The target is the transcriptional repressor NrdR from Chloroflexota.

Target sequence: MNCPECNNDSNKVIESRESSNSIRRRRECISCNERFTTYEKIHITSITVVKRDWSKQDFSIEKLERSIRIACAKRPINDLDISKLILDVEKEVNSLNQANVESKKIGEIVINKLKKLDDVSYIRFASVYKDFKNLSYFEDELNDLSKK

Starting nanobody, numbered sequentially like the target: QVQLVESGGGVVQPGRSLRLSCAASGSTYTLLVSGWYRQAPGKQRELVASIRSSDGSTNYADSVKGRFTISRDNSKNTMYLQMNSLKPEDTAVYYCYALYNRGKEISLELMEDYWGQGTQVTVSS

All structures and binding effects here are computed predictions, not laboratory measurements.

The first mutant, R52I/D55E/S57Y, alters the binder's CDR2. Arg52 packs against the target's Asp119 and Tyr122 and forms a salt bridge with Asp119, while Asp55 and Ser57 make no steady contact. Is predicted binding improved? No, it is on a par, so the start remains the working design. Ile52 keeps the packing without the charge, Tyr57 reaches the target's Lys115, and Glu55 stays free. New packing may offset the lost salt bridge.

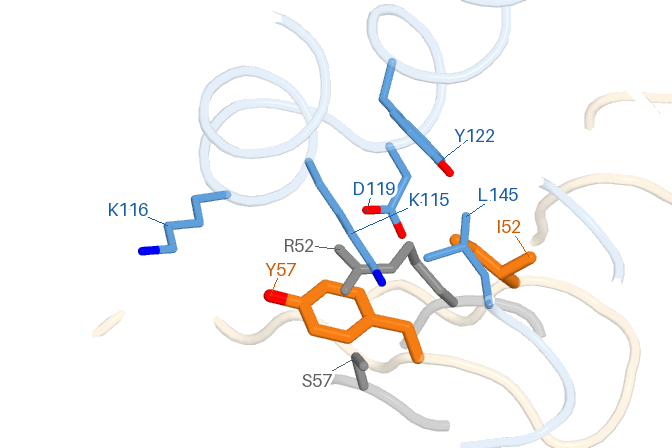
R52I and S57Y near Lys115, Asp119 and Tyr122, with old side chains gray, new ones orange and target residues blue. Here and below, any dashes link polar atoms that lie close in one sampled model; only those that persist from model to model count as bonds in the text.

In S53G/N59R/E105T, only Asn59 in CDR2 starts with steady contacts, hydrogen bonding to the target's Asp119 and Lys115 backbone. Good idea or bad? Neither, really: predicted binding holds steady, and the changes are dropped. Arg59 forms a salt bridge with Asp119 and bonds to the target backbone at Lys115 and Lys116, but the binder's Arg52 loses its packing, perhaps cancelling the gain.

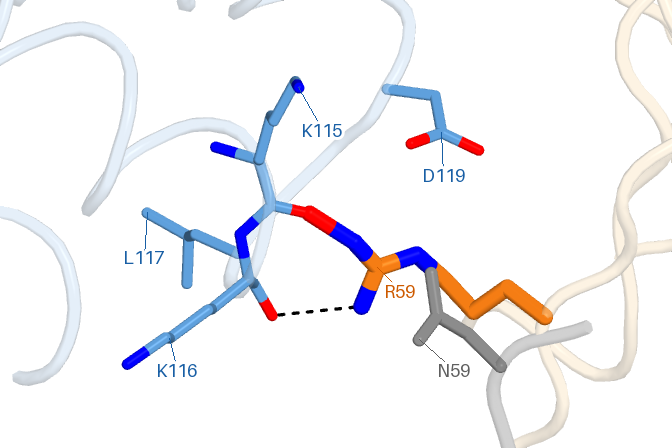
N59R beside the target's Lys115, Lys116 and Asp119.

S53G/D55E/N59R replaces the same Asn59 and two CDR2 residues without steady partners. Does it leave binding better or worse? Better, as modelled, and it becomes the working design. The pose shifts, Arg59 repeats its new contacts, Glu55's backbone bonds to the target's Asn143, and the binder's Leu32 meets the target's Phe138. Each change has appeared before without benefit, so the combination probably matters.

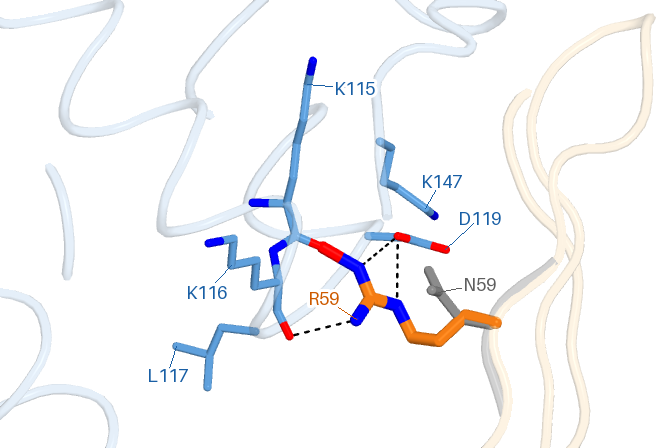
N59R near the target's Lys115, Lys116 and Asp119, with the old binder laid onto the new pose.

Next comes R52I/S57Y/E105T. Arg52 now touches the target's Asp119, Tyr122 and Leu142 backbone, but lies near the like charge of Lys147. Ser57 and CDR3's Glu105 only graze the target. Does the fit improve? Yes, predicted binding improves, and all three changes are kept. Ile52 nestles against the target's Asp119, Tyr122, Ile123, Phe138 and Leu142, and Tyr57 against Leu145. With Arg59 already pairing with Asp119, this largely hydrophobic patch may suit an uncharged residue.

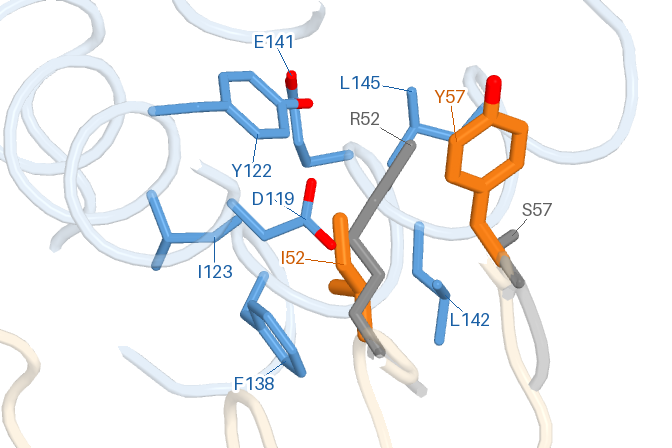
R52I and S57Y among the target's Tyr122, Ile123, Phe138, Leu142 and Leu145.

V33T/Y97L/D113S touches CDR1 and CDR3. Val33 packs on the target's Val120 and Ile123, Tyr97 hydrogen bonds to Arg75 and packs against it and Val120, and Asp113 forms a salt bridge with Arg124. How does the mutant compare with the working design? It is predicted to bind far worse. In a different pose, Thr33 bonds to the target's Ser127, but Leu97 and Ser113 barely reach the target. Losing the polar links to both arginines is a plausible cause.

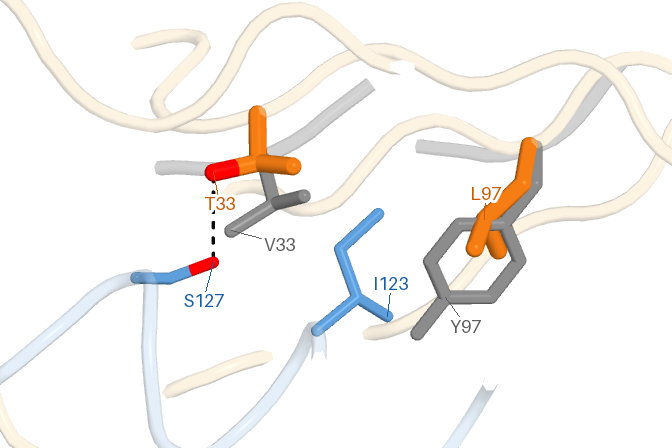
V33T and Y97L near the target's Ile123 and Ser127, with the old binder laid onto the new pose.

I106S/L108A shrinks two CDR3 residues. Ile106 rests on the target's Phe132, Asn134 and Leu135, and Leu108 on Arg124 and Val128. Would this mutant be preferred? No, the working design is predicted to bind better. Ser106 bonds to the target's Phe132 backbone and touches Phe138, while Ala108 hardly makes contact. A hydrogen bond seems poor compensation for the lost hydrophobic bulk.

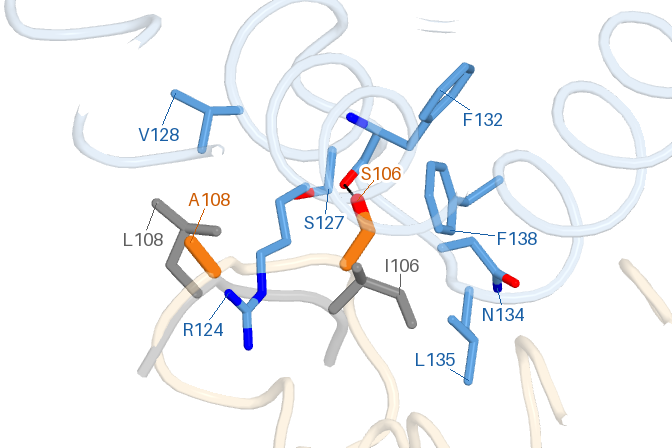
I106S and L108A facing the target's Arg124, Val128, Phe132 and Leu135.

I52K/Y57G/L108V replaces Ile52 in its hydrophobic patch, Tyr57 on the target's Leu145, and Leu108 on Arg124 and Val128. Has binding improved? No, it declines in the prediction. Lys52 restores a salt bridge to the target's Asp119 but leaves Ile123, Phe138 and Leu142. Gly57 barely touches the target, and Val108 misses Val128. Packing thins at all three sites, which likely outweighs the charge pair.

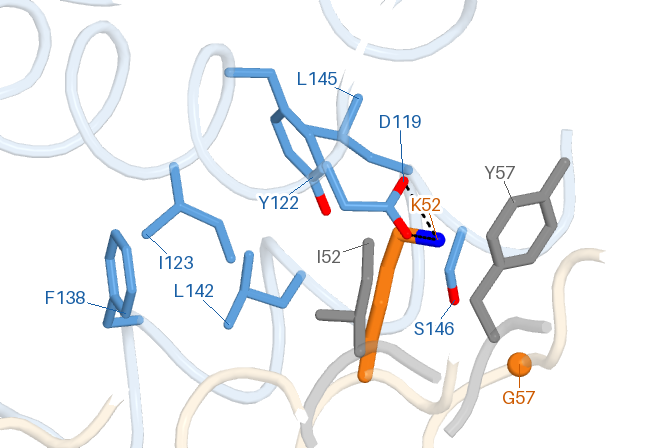
I52K and Y57G near the target's Asp119, Phe138, Leu142 and Leu145.

S50K/Y97W/D113E changes Ser50, CDR2's hydrogen bond partner for the target's Asp119, along with Tyr97 and Asp113, which hold Arg75 and Arg124. Is that a good idea? A bad one; predicted binding drops sharply. Lys50 pairs with Asp119 and Glu113 switches to Arg75, but the pose shifts, and neither Trp97 nor the binder's framework Tyr37 hydrogen bonds to Arg75. The larger side chains may disturb a closely fitted polar network.

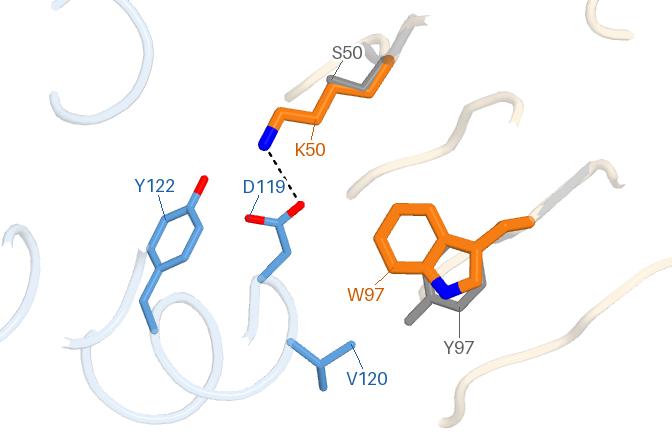
Y97W and S50K near the target's Asp119 and Val120, with the old binder laid onto the new pose.

I52S/R59N/I106P replaces Ile52 in its patch, Arg59 at the target's Asp119, and Ile106 at Phe132 and Leu135. Better or worse? Far worse, by prediction. No reliable pose emerges, so there are no new contacts to read. Giving up hydrophobic packing and a salt bridge together may be too much, and proline could also distort CDR3.

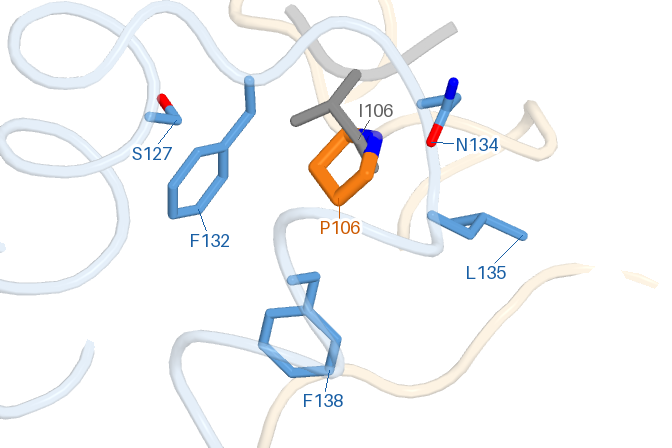
I106P near the target's Phe132, Asn134 and Leu135, with the mutant laid onto the earlier pose.

T30S/I52A trims CDR1's Thr30, which lies on the target's Leu135, and Ile52, which spans the patch from Asp119 to Leu142. Does complementarity improve? No, predicted binding is about unchanged, and the working design stays. Ser30 keeps Leu135, while Ala52 retains only Leu142. New contacts from the binder's Gln44 and Ser54 may compensate, and isoleucine's bulk appears dispensable here.

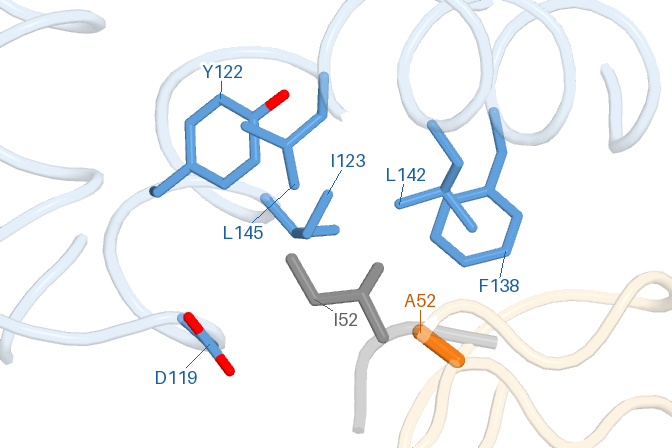
I52A facing the target's Tyr122, Ile123, Phe138 and Leu142.

I52V/Y57R shortens the same Ile52 and replaces Tyr57, which packs on the target's Leu145. How does it compare? Its modelled binding is worse. Val52 keeps the target's Asp119 and Leu142, and Arg57 trades the packing for a hydrogen bond to Asn143. Since even alanine was tolerated at 52, losing the tyrosine is the likelier cause, though it is not tested alone.

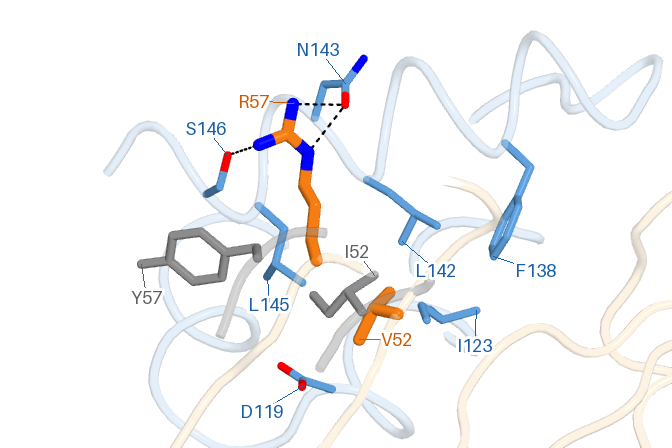
I52V and Y57R near the target's Leu142, Asn143 and Leu145.

S34A/Y97N changes CDR1's Ser34, which has no steady contact, and Tyr97, which touches the target's Arg75 and Val120. Would it be preferred to the working design? Yes, it is predicted to bind better, and both changes carry forward. Asn97 keeps the hydrogen bond to Arg75, which leucine and tryptophan lost, suggesting that this bond matters more than the ring. Ala34 makes no steady contact, while the binder's Tyr37 and Ser54 gain bonds to the target's Asp118 and Glu139, respectively.

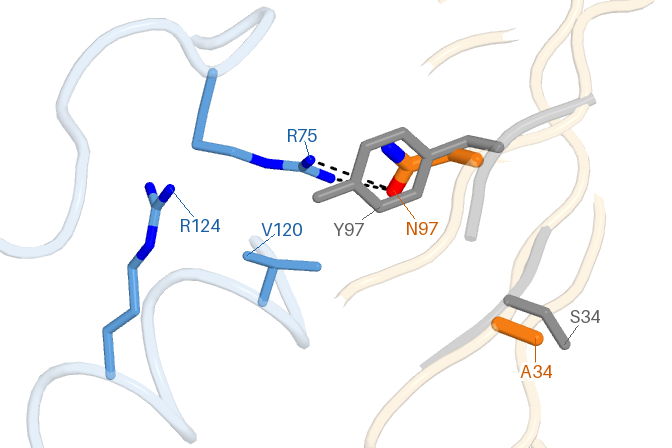
Y97N and S34A near the target's Arg75, Val120 and Arg124.

S50T/I52D/I106F alters Ser50, bonded to the target's Asp119, and Ile52 in its patch. It also replaces Ile106, which now packs on the target's Phe132, Asn134, Leu135 and Phe138 and bonds backbone to backbone with Lys133. Is binding improved? No, the prediction is far worse. The pose shifts, Thr50 loses Asp119, and Asp52 sits near the target's Glu139, where repulsion is likely. Phe106 loses Leu135, Phe138 and the backbone bond, so hydrophobicity alone may not suffice.

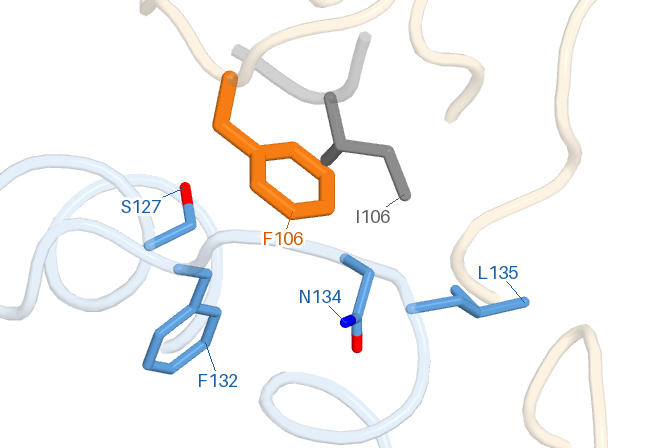
I106F near the target's Ser127, Phe132 and Asn134, with the old binder laid onto the new pose.

L32E/I106N puts polar groups in place of CDR1's Leu32 and CDR3's Ile106, both of which pack on the target's Phe138. Good idea or bad? Bad; expected affinity falls steeply. The pose shifts, Glu32 only brushes the target, and Asn106 moves to the target's Ser127 and Val128. Both side chains are probably too polar for the surface around Phe138.

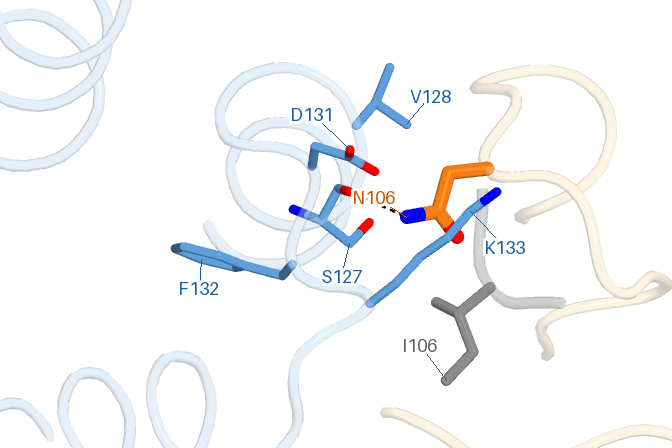
I106N near the target's Ser127, Val128 and Phe132, with the old binder laid onto the new pose.

In G53D/L99Y/I106V, Gly53 skims the target's Phe138, Glu139 and Leu142, CDR3's Leu99 packs on Val120 and Ile123, and Ile106 lies along Phe132 to Phe138. Does this leave binding better or worse? Far worse, as computed. Tyr99 bonds to the target's Arg124 but leaves Ile123, and Val106 keeps only Leu135 and Phe138. Asp53 finds no partner and the binder's Ser54 loses the target's Glu139, perhaps because the new acid repels it.

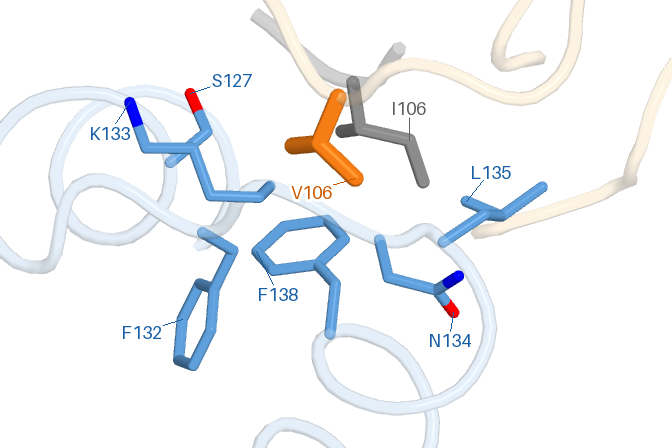
I106V near the target's Phe132, Leu135 and Phe138.

The best design is therefore the S34A/Y97N mutant, predicted to bind far better than the start. In full, it carries S34A/R52I/S53G/D55E/S57Y/N59R/Y97N/E105T.

Final sequence: QVQLVESGGGVVQPGRSLRLSCAASGSTYTLLVAGWYRQAPGKQRELVASIIGSEGYTRYADSVKGRFTISRDNSKNTMYLQMNSLKPEDTAVYYCNALYNRGKTISLELMEDYWGQGTQVTVSS

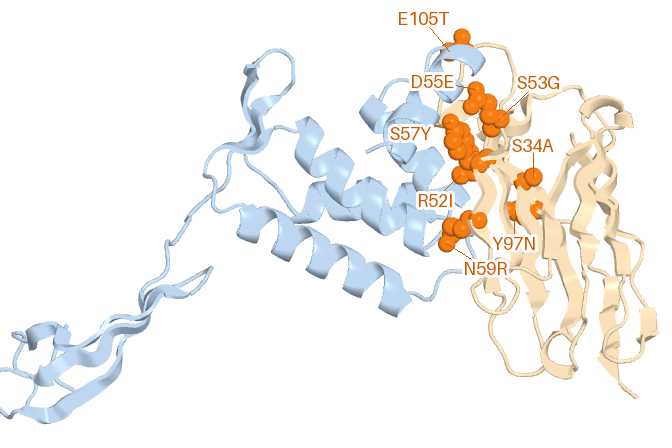
The final complex, with the target pale blue, the binder pale orange and side chains that differ from the start as orange spheres.

For this target, the predictions favor aliphatic side chains over its hydrophobic surface. The binder's Leu32 covers Phe138, Val33 and Leu99 cover Val120 and Ile123, Ile106 lies against Phe132, Leu135 and Phe138, and Leu108 meets Arg124 and Val128. Binder position 52 suits isoleucine but tolerates alanine, and 57 favors tyrosine, which finally packs on the target's Leu142, Asn143 and Ser146.

They also favor matched partners for the target's charges: Ser50 and Arg59 for Asp119, Ser54 for Glu139, Tyr37 and Asn97 for Arg75, and Asp113 for Arg75 and Arg124. They disfavor acids at binder positions 32, 52 and 53, shorter residues at 108, loss of the hydrogen bond at 97, and every replacement tried for Ile106. Because the changes came in groups, each single-position preference remains an inference.